A helical minibinder against a DUF962 domain-containing protein

The target, a DUF962 domain-containing protein from Chytriomycetaceae, has the sequence: MLQAGLFDFKRQYCQYAEYHNDKTNQAIHSVFVPTLLFTAYAMVATYNPSVMWAVAAGYSTYYTILQPVIGGSAGVLVMLGAAGAHAFALNGEAWLGVNPFTVALGVHAFSWIAQFYGHGVHERRAPALLDNLLQAVVLAPFFVWSHAIFDLGFMPKLHKELQDETDKRVAAFKAKK

The 74-residue binder starts as: SPEEEMMEKNMELLKLYLEALYYMMIFFEYFYKRMDLRDYYPDDSPEIIEVSRKIAESGEKIREIVKKIIKVLQ

The predicted pose of the binder on its target:
Amino acid sequence: MLQAGLFDFKRQYCQYAEYHNDKTNQAIHSVFVPTLLFTAYAMVATYNPSVMWAVAAGYSTYYTILQPVIGGSAGVLVMLGAAGAHAFALNGEAWLGVNPFTVALGVHAFSWIAQFYGHGVHERRAPALLDNLLQAVVLAPFFVWSHAIFDLGFMPKLHKELQDETDKRVAAFKAKK
Amino acid sequence: SPEEEMMEKNMELLKLYLEALYYMMIFFEYFYKRMDLRDYYPDDSPEIIEVSRKIAESGEKIREIVKKIIKVLQ
Repeated sequence: MLQAGLFDFKRQYCQYAEYHNDKTNQAIHSVFVPTLLFTAYAMVATYNPSVMWAVAAGYSTYYTILQPVIGGSAGVLVMLGAAGAHAFALNGEAWLGVNPFTVALGVHAFSWIAQFYGHGVHERRAPALLDNLLQAVVLAPFFVWSHAIFDLGFMPKLHKELQDETDKRVAAFKAKK
Repeated sequence: SPEEEMMEKNMELLKLYLEALYYMMIFFEYFYKRMDLRDYYPDDSPEIIEVSRKIAESGEKIREIVKKIIKVLQ
């Protein structure tokens, strides 16, 4: 079932952001979300590089539709990461003496565990993954990047608008506890 | 061929891993719910017992899958 507002940047952002409001959890995700994507792409590339590139193009296109500036730049980073993942799939055994698929799988699994830790210990709020699969599987890299560029001072009016809404959602959650 | 055998092994590992990830999501969802419920209920309450049962069931599924993954990696 498709989520309502599939192309609604503010709705998707704030739905993600209310579960990733803690600074330490955000820092954990800033490391492990890109790592999840890279290792997933590497695993797909060991199977079929054309499939990996099609998926990367789909991610990049969707991000750009959601927000041209933030999503377009995120899409460029996704395509660069896909190139790196492709290179790792082809050359990782020669570089490191290890099976690239097995390494990617292990690192991918560890990255999920690290993020579960961030939610349990630092966010103290379940990510509601089964209810938010689109954010978890597809949109997390985009929103990690969005947070990074906002922290660098880009697009401050948009950042404030999004943070004000996120703060309302977090306050509503805490009032219900 | 060795390449075909490696691809089949990788696909089996991927299928097992995706199944484990599904149960890990369930496990942690109920684990977090239990953390919240423990603010209000003692551990012998029906609410805690039911959530603890779901945690144990998903944990057992994960354990079974990990054993299969280890066998494939041997």

The binder's first helix lies along a largely nonpolar surface of the target, running from Tyr47 and Phe101 past His108, Trp112 and Phe116 to a loop that includes Ala126 and Leu129. All structures and outcomes here are computed predictions, untested by experiment.

The first round combines p.Met11Phe and p.Glu29Asp, and scores above the starting design. Binder Phe11 rests on target Tyr47, as the methionine did. Glu29 only grazed the target loop, whereas Asp29 settles against it and hydrogen-bonds to the backbone of Leu129 and Leu130, which suggests that the shorter side chain places its carboxylate better. Binder Asn10 also shifts from target Phe101 to Thr46 and Tyr47. Both mutations are kept, though their shares of the gain are unknown.

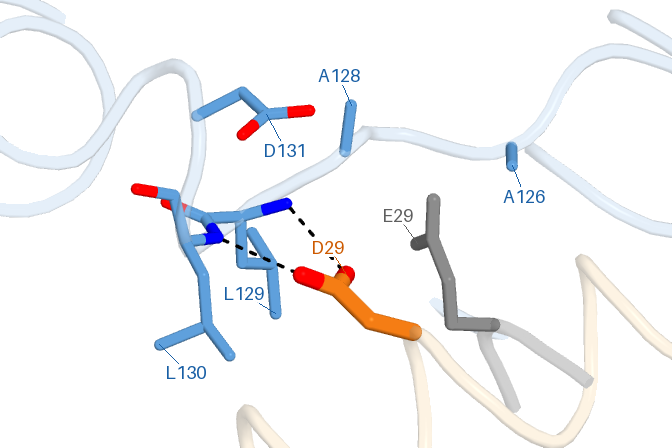
The mutation p.Glu29Asp beside target Ala128, Leu129 and Leu130, with the old side chain gray, the new one orange and the target's residues blue. Each close-up shows one of several predicted models, with close polar atoms joined by dashes; some don't hold up in repeat predictions, and the text doesn't count them.

Next, p.Asn10Gln is predicted to destabilize the complex and is dropped. Binder Asn10 hydrogen-bonds to the backbone of target Thr46. Glutamine still bonds to Thr46 and touches Tyr47, but no longer engages that backbone, perhaps because its amide reaches too far.

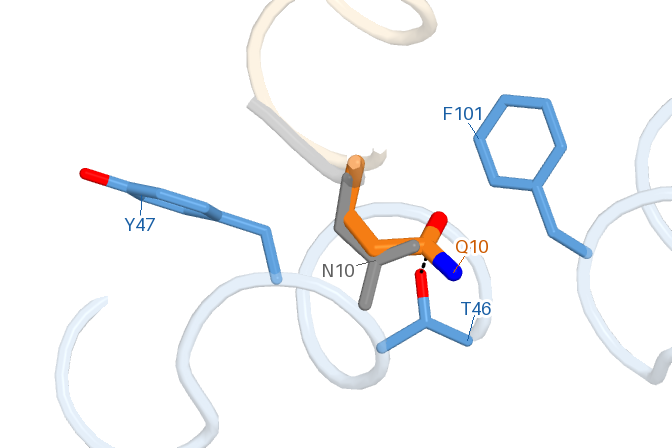
The mutation p.Asn10Gln with target Thr46, Tyr47 and Phe101.

With p.Tyr17Ser, the design scores about level with the best design so far. Binder Tyr17 contacts target Met43 and hydrogen-bonds to His108, while serine merely brushes Phe101 and Leu105. Binder Leu14 picks up Met43, possibly offsetting the loss. Tyrosine stays.

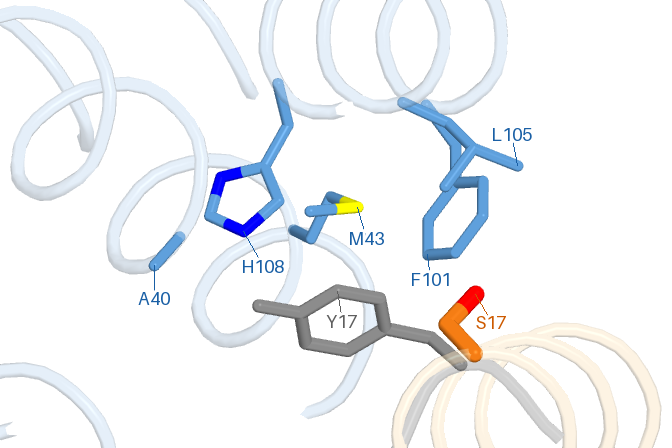
The mutation p.Tyr17Ser among target Met43, Phe101, Leu105 and His108.

A design carrying p.Asn10Leu, p.Phe11His, p.Met25Trp and p.Tyr32Val is predicted to bind more weakly. The binder takes a different pose. Leu10 cannot make the hydrogen bond to target Thr46, His11 leaves Tyr47, and Val32 loses the tyrosine's bonds to the backbone of Phe116 and Gly120. Trp25 finds the backbone of target Pro127 but gives up the methionine's contacts with Trp112, Leu130 and Leu133. No single cause can be identified, and the set is discarded.

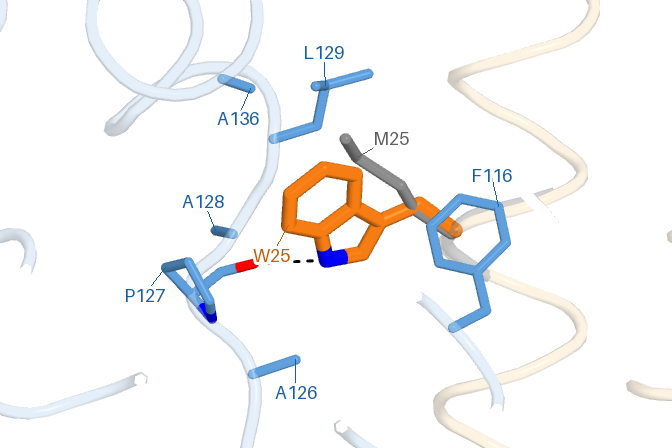
The mutation p.Met25Trp near target Phe116, Pro127 and Leu129, with the old binder laid onto the new pose.

Together, p.Leu13Tyr, p.Leu21Arg, p.Asp29Glu and p.Leu73Met score far below the best design so far. The binder has no reliable placement, so new contacts cannot be read. Putting a charge where Leu21 met target Trp112 may be costly, as may undoing the aspartate at the loop. None is retained.

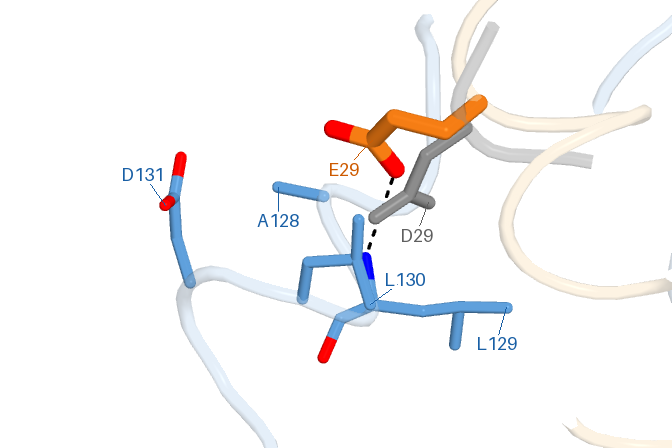
The mutation p.Asp29Glu with target Ala128, Leu129, Leu130 and Asp131.

On its own, p.Tyr17Asn is predicted to destabilize the complex greatly. The pose becomes uncertain, and the mutation is rejected. Losing the ring's contacts with target Met43 and His108 is an insufficient explanation, since serine lost them too. Asparagine's poor fit to helices might contribute.

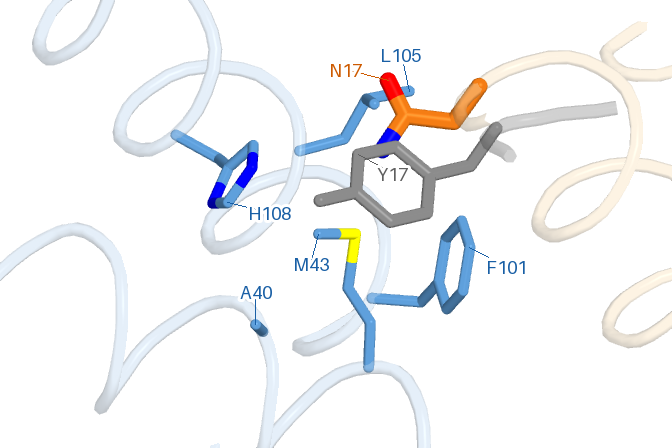
The mutation p.Tyr17Asn among target Met43, Phe101, Leu105 and His108.

The mutation p.Asp29Ile is predicted to make the binder hold much more weakly. Again no dependable pose emerges. Isoleucine's side chain cannot hydrogen-bond to the backbone of target Leu129 and Leu130, so this single change suggests that those bonds help anchor the helix. Asp29 remains.

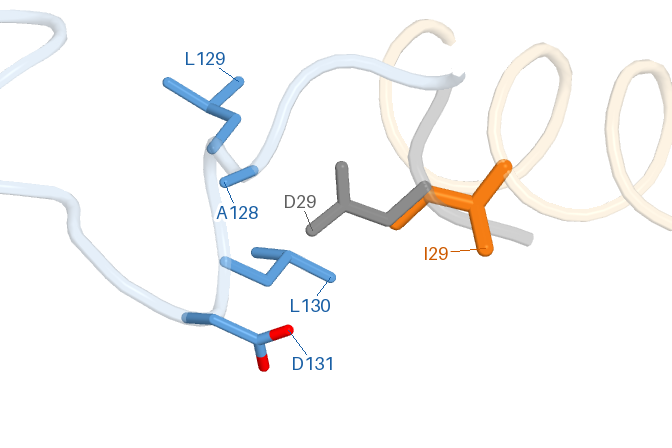
The mutation p.Asp29Ile beside target Ala128, Leu129 and Leu130.

Introducing p.Leu21Val leaves predicted binding essentially unchanged. Binder Leu21 lies against target Trp112, and the shorter valine only skims Trp112 and His108. Close packing here appears dispensable, but the best design so far keeps leucine.

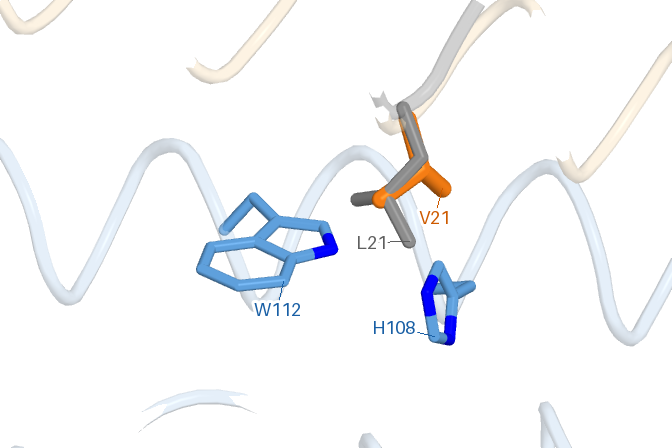
The mutation p.Leu21Val with target His108 and Trp112.

The next round brings p.Met7Val, p.Phe11Ile, p.Leu13Ile and p.Tyr32Phe, and scores far below the best design so far. No trustworthy pose is found. The first three put beta-branched residues, which can strain a helix, where the binder met target Tyr47 and Phe101. The fourth removes the hydroxyl available to the backbone of Phe116 and Gly120. Either effect could matter, and all are dropped.

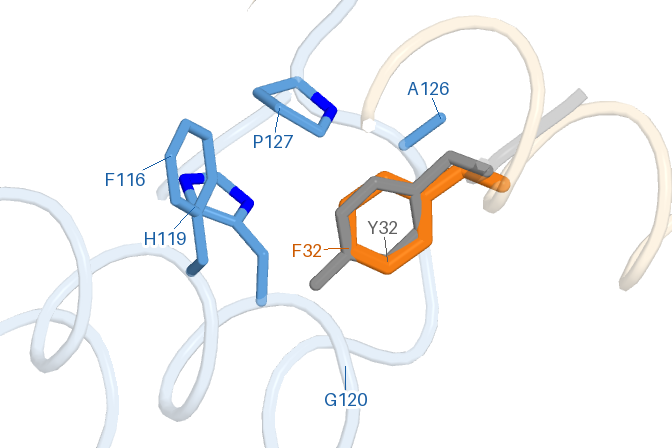
The mutation p.Tyr32Phe near target Phe116, His119, Gly120 and Ala126.

Combining p.Phe11Leu, p.Asp29Gln, p.Asp39Glu and p.Tyr40Glu is predicted to destabilize the complex. Binder Leu11 still reaches target Tyr47, and positions 39 and 40 had little hold on Lys177 to lose. Gln29, however, forfeits the backbone bonds to the loop, making it a plausible cause, although binder Asn10 and Leu14 also lose contacts. The set is not adopted.

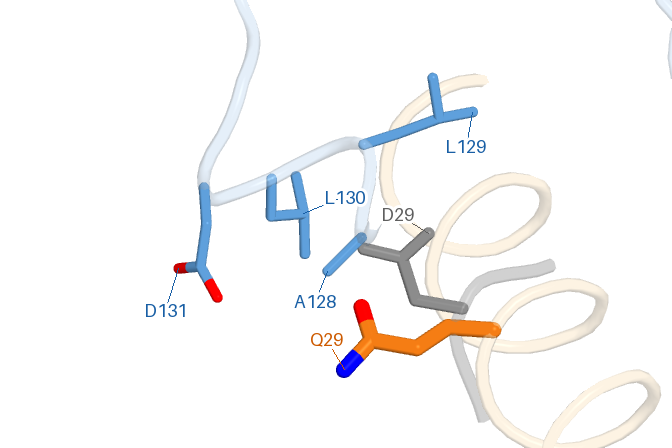
The mutation p.Asp29Gln with target Ala128, Leu129 and Leu130.

With p.Phe11Tyr and p.Met25Ser, the binder is predicted to bind more weakly. Tyr11 scarcely meets target Tyr47, and binder Asn10 loses its bond to Thr46. Ser25 keeps target Leu129 and Leu130 but falls short of Trp112 and Leu133. Poorer nonpolar packing at either site could be responsible, and neither mutation is kept.

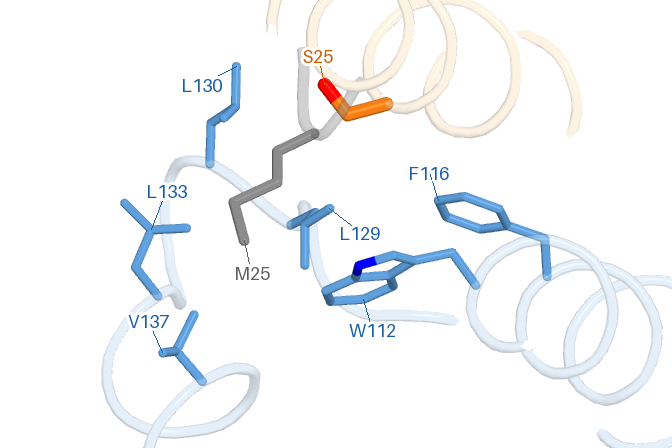
The mutation p.Met25Ser among target Trp112, Leu129, Leu130 and Leu133.

A variant with p.Tyr17Phe, p.Asp29Ser, p.Tyr32Asn and p.Tyr40Trp scores far below the best design so far. The pose shifts. Binder Phe17 touches target Leu105, His108 and Ala109 without the hydrogen bond to His108, and Trp40 stays marginal. Ser29 and Asn32 lose their predecessors' bonds to the target backbone, probably loosening this end of the helix. The variant is set aside.

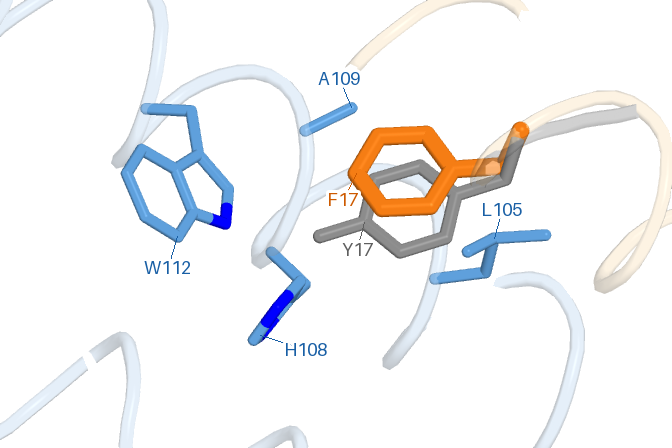
The mutation p.Tyr17Phe near target Leu105, His108 and Ala109, with the old binder laid onto the new pose.

The single mutation p.Ile26Asp is predicted to stabilize the complex and is carried forward. Both side chains lie against target Leu130. Binder Tyr22 gains Leu130 and Met35 gains Arg124, while Tyr32 loses its contact with Pro127 and its bond to Gly120. These mixed changes do not clearly explain the gain.

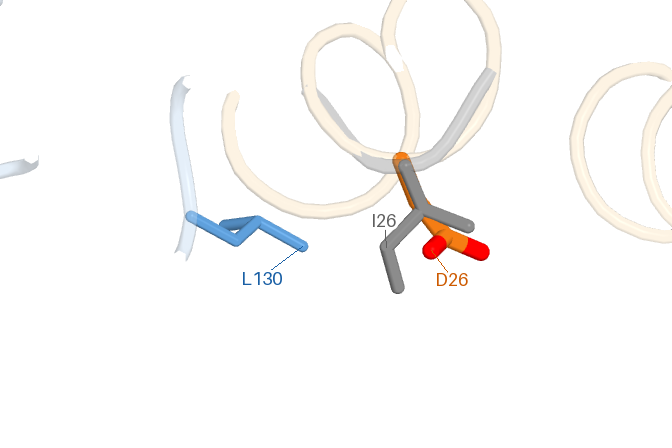
The mutation p.Ile26Asp beside target Leu130.

After p.Phe28Trp, the design is predicted to bind more tightly. Binder Phe28 rested only on target Phe116. Tryptophan also reaches Trp112, Gln115, His119, Ala126 and Leu129, and hydrogen-bonds to the backbone of Pro127. Its larger ring, with an NH donor, seems well suited to the space between the target's helix and loop. Binder Phe27 and Phe31 now meet Phe116 as Met24 leaves it, and Trp28 is kept.

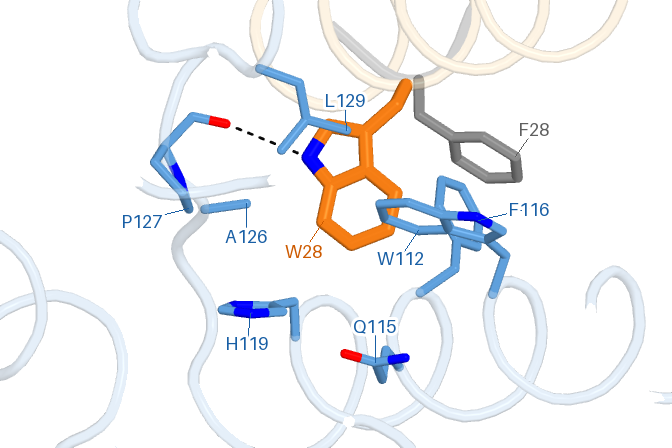
The mutation p.Phe28Trp among target Trp112, Phe116, His119, Pro127 and Leu129.

The combination of p.Met6Glu, p.Met24Val, p.Phe31Trp and p.Tyr32Arg scores above the best design so far. Binder position 6 remains off the interface, and Val24 preserves the contact with target Trp112. Trp31 spreads from Phe116 onto His119 and Gly120, which Tyr32 used to cover. Arg32 turns to the loop, bonding to the backbone of Ala126 and lying along Pro127 and Ala128. This division of the surface may explain the gain, though no mutation is tested alone. All four are retained.

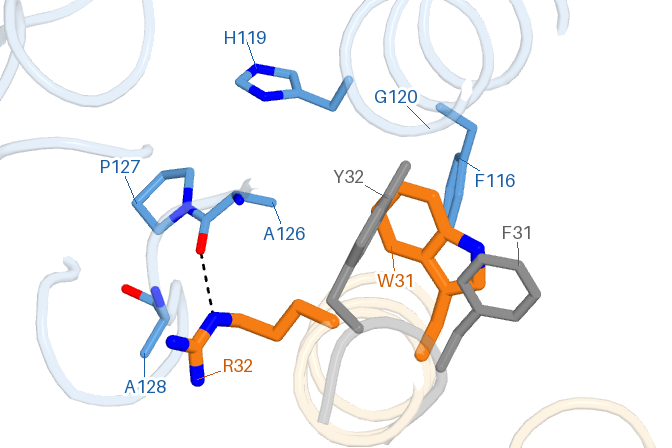
The mutations p.Tyr32Arg and p.Phe31Trp with target Phe116, His119, Gly120, Ala126 and Pro127.

Adding p.Met7Ser, p.Leu13Tyr, p.Asp26Glu and p.Tyr40Val is predicted to destabilize the complex. Binder Tyr13 keeps the leucine's contact with target Phe101, but Ser7 largely releases Tyr47, Glu26 drifts from Leu130, and Val40 loses a faint contact with Lys176 and Lys177. Small packing losses may add up, and the set is dropped.

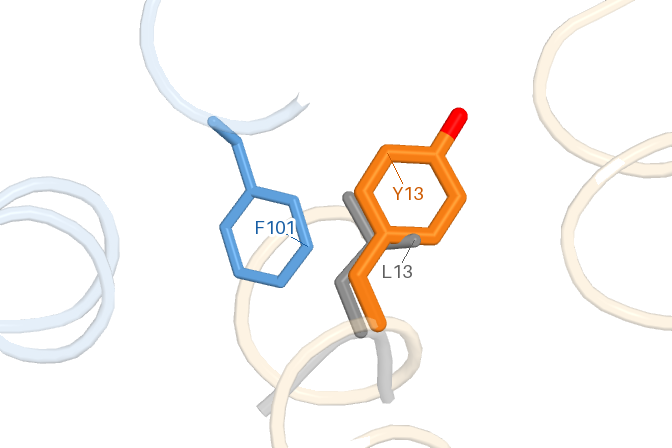
The mutation p.Leu13Tyr beside target Phe101.

Making p.Leu73Ala has no appreciable effect on predicted binding. On the binder's second helix, leucine and alanine alike only graze target Asn99 and Thr102, so there is apparently little to lose. Leu73 stays.

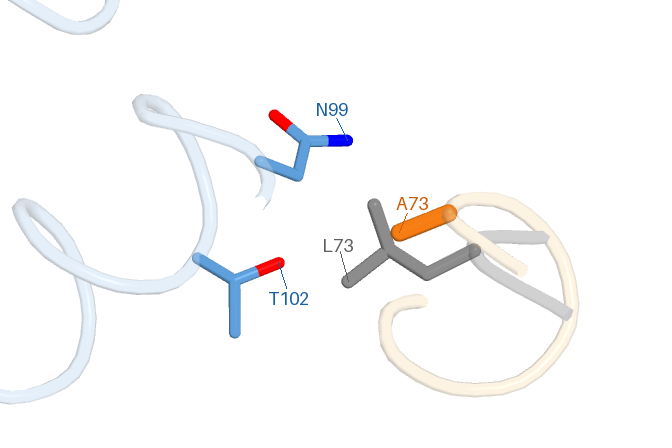
The mutation p.Leu73Ala near target Asn99 and Thr102.

The best design overall scores far above the start and has a confidently predicted interface. It carries p.Met6Glu, p.Met11Phe, p.Met24Val, p.Ile26Asp, p.Phe28Trp, p.Glu29Asp, p.Phe31Trp and p.Tyr32Arg.

Its sequence is: SPEEEEMEKNFELLKLYLEALYYVMDFWDYWRKRMDLRDYYPDDSPEIIEVSRKIAESGEKIREIVKKIIKVLQ

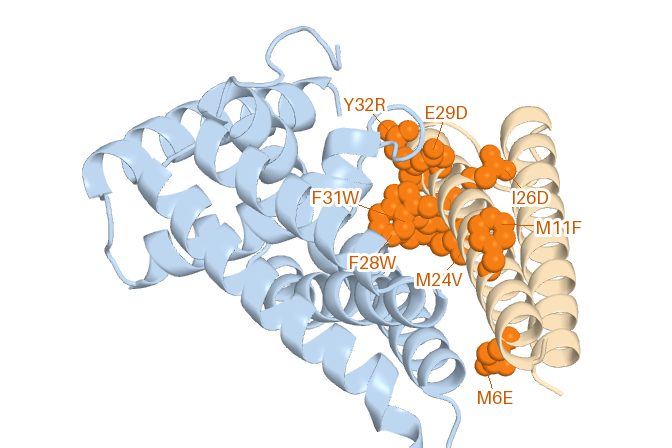
The whole final complex, with the target pale blue, the binder pale orange and side chains that differ from the start as orange spheres.

The predictions favor a helix that covers the target's nonpolar surface while hydrogen-bonding to its exposed backbone. The clearest preferences are for binder Asp29 at the backbone of target Leu129 and Leu130, Trp28 between Phe116 and the loop, and Asn10 at the backbone of Thr46. Aspartate also outperforms isoleucine at position 26, for unclear reasons. Support for the large ring of Trp31 over target Phe116 and His119, Arg32 along the loop, nonpolar Met7 and Phe11 on Tyr47, and Met25 between Trp112 and Leu133 comes only from combined mutations.

Positions 21 and 73 tolerate smaller nonpolar residues, and position 17 accepts serine. The predictions argue against asparagine at 17, glutamine at 10 and, most consistently, replacing Asp29: every design that does so scores lower, whether the substitute is longer, smaller or nonpolar.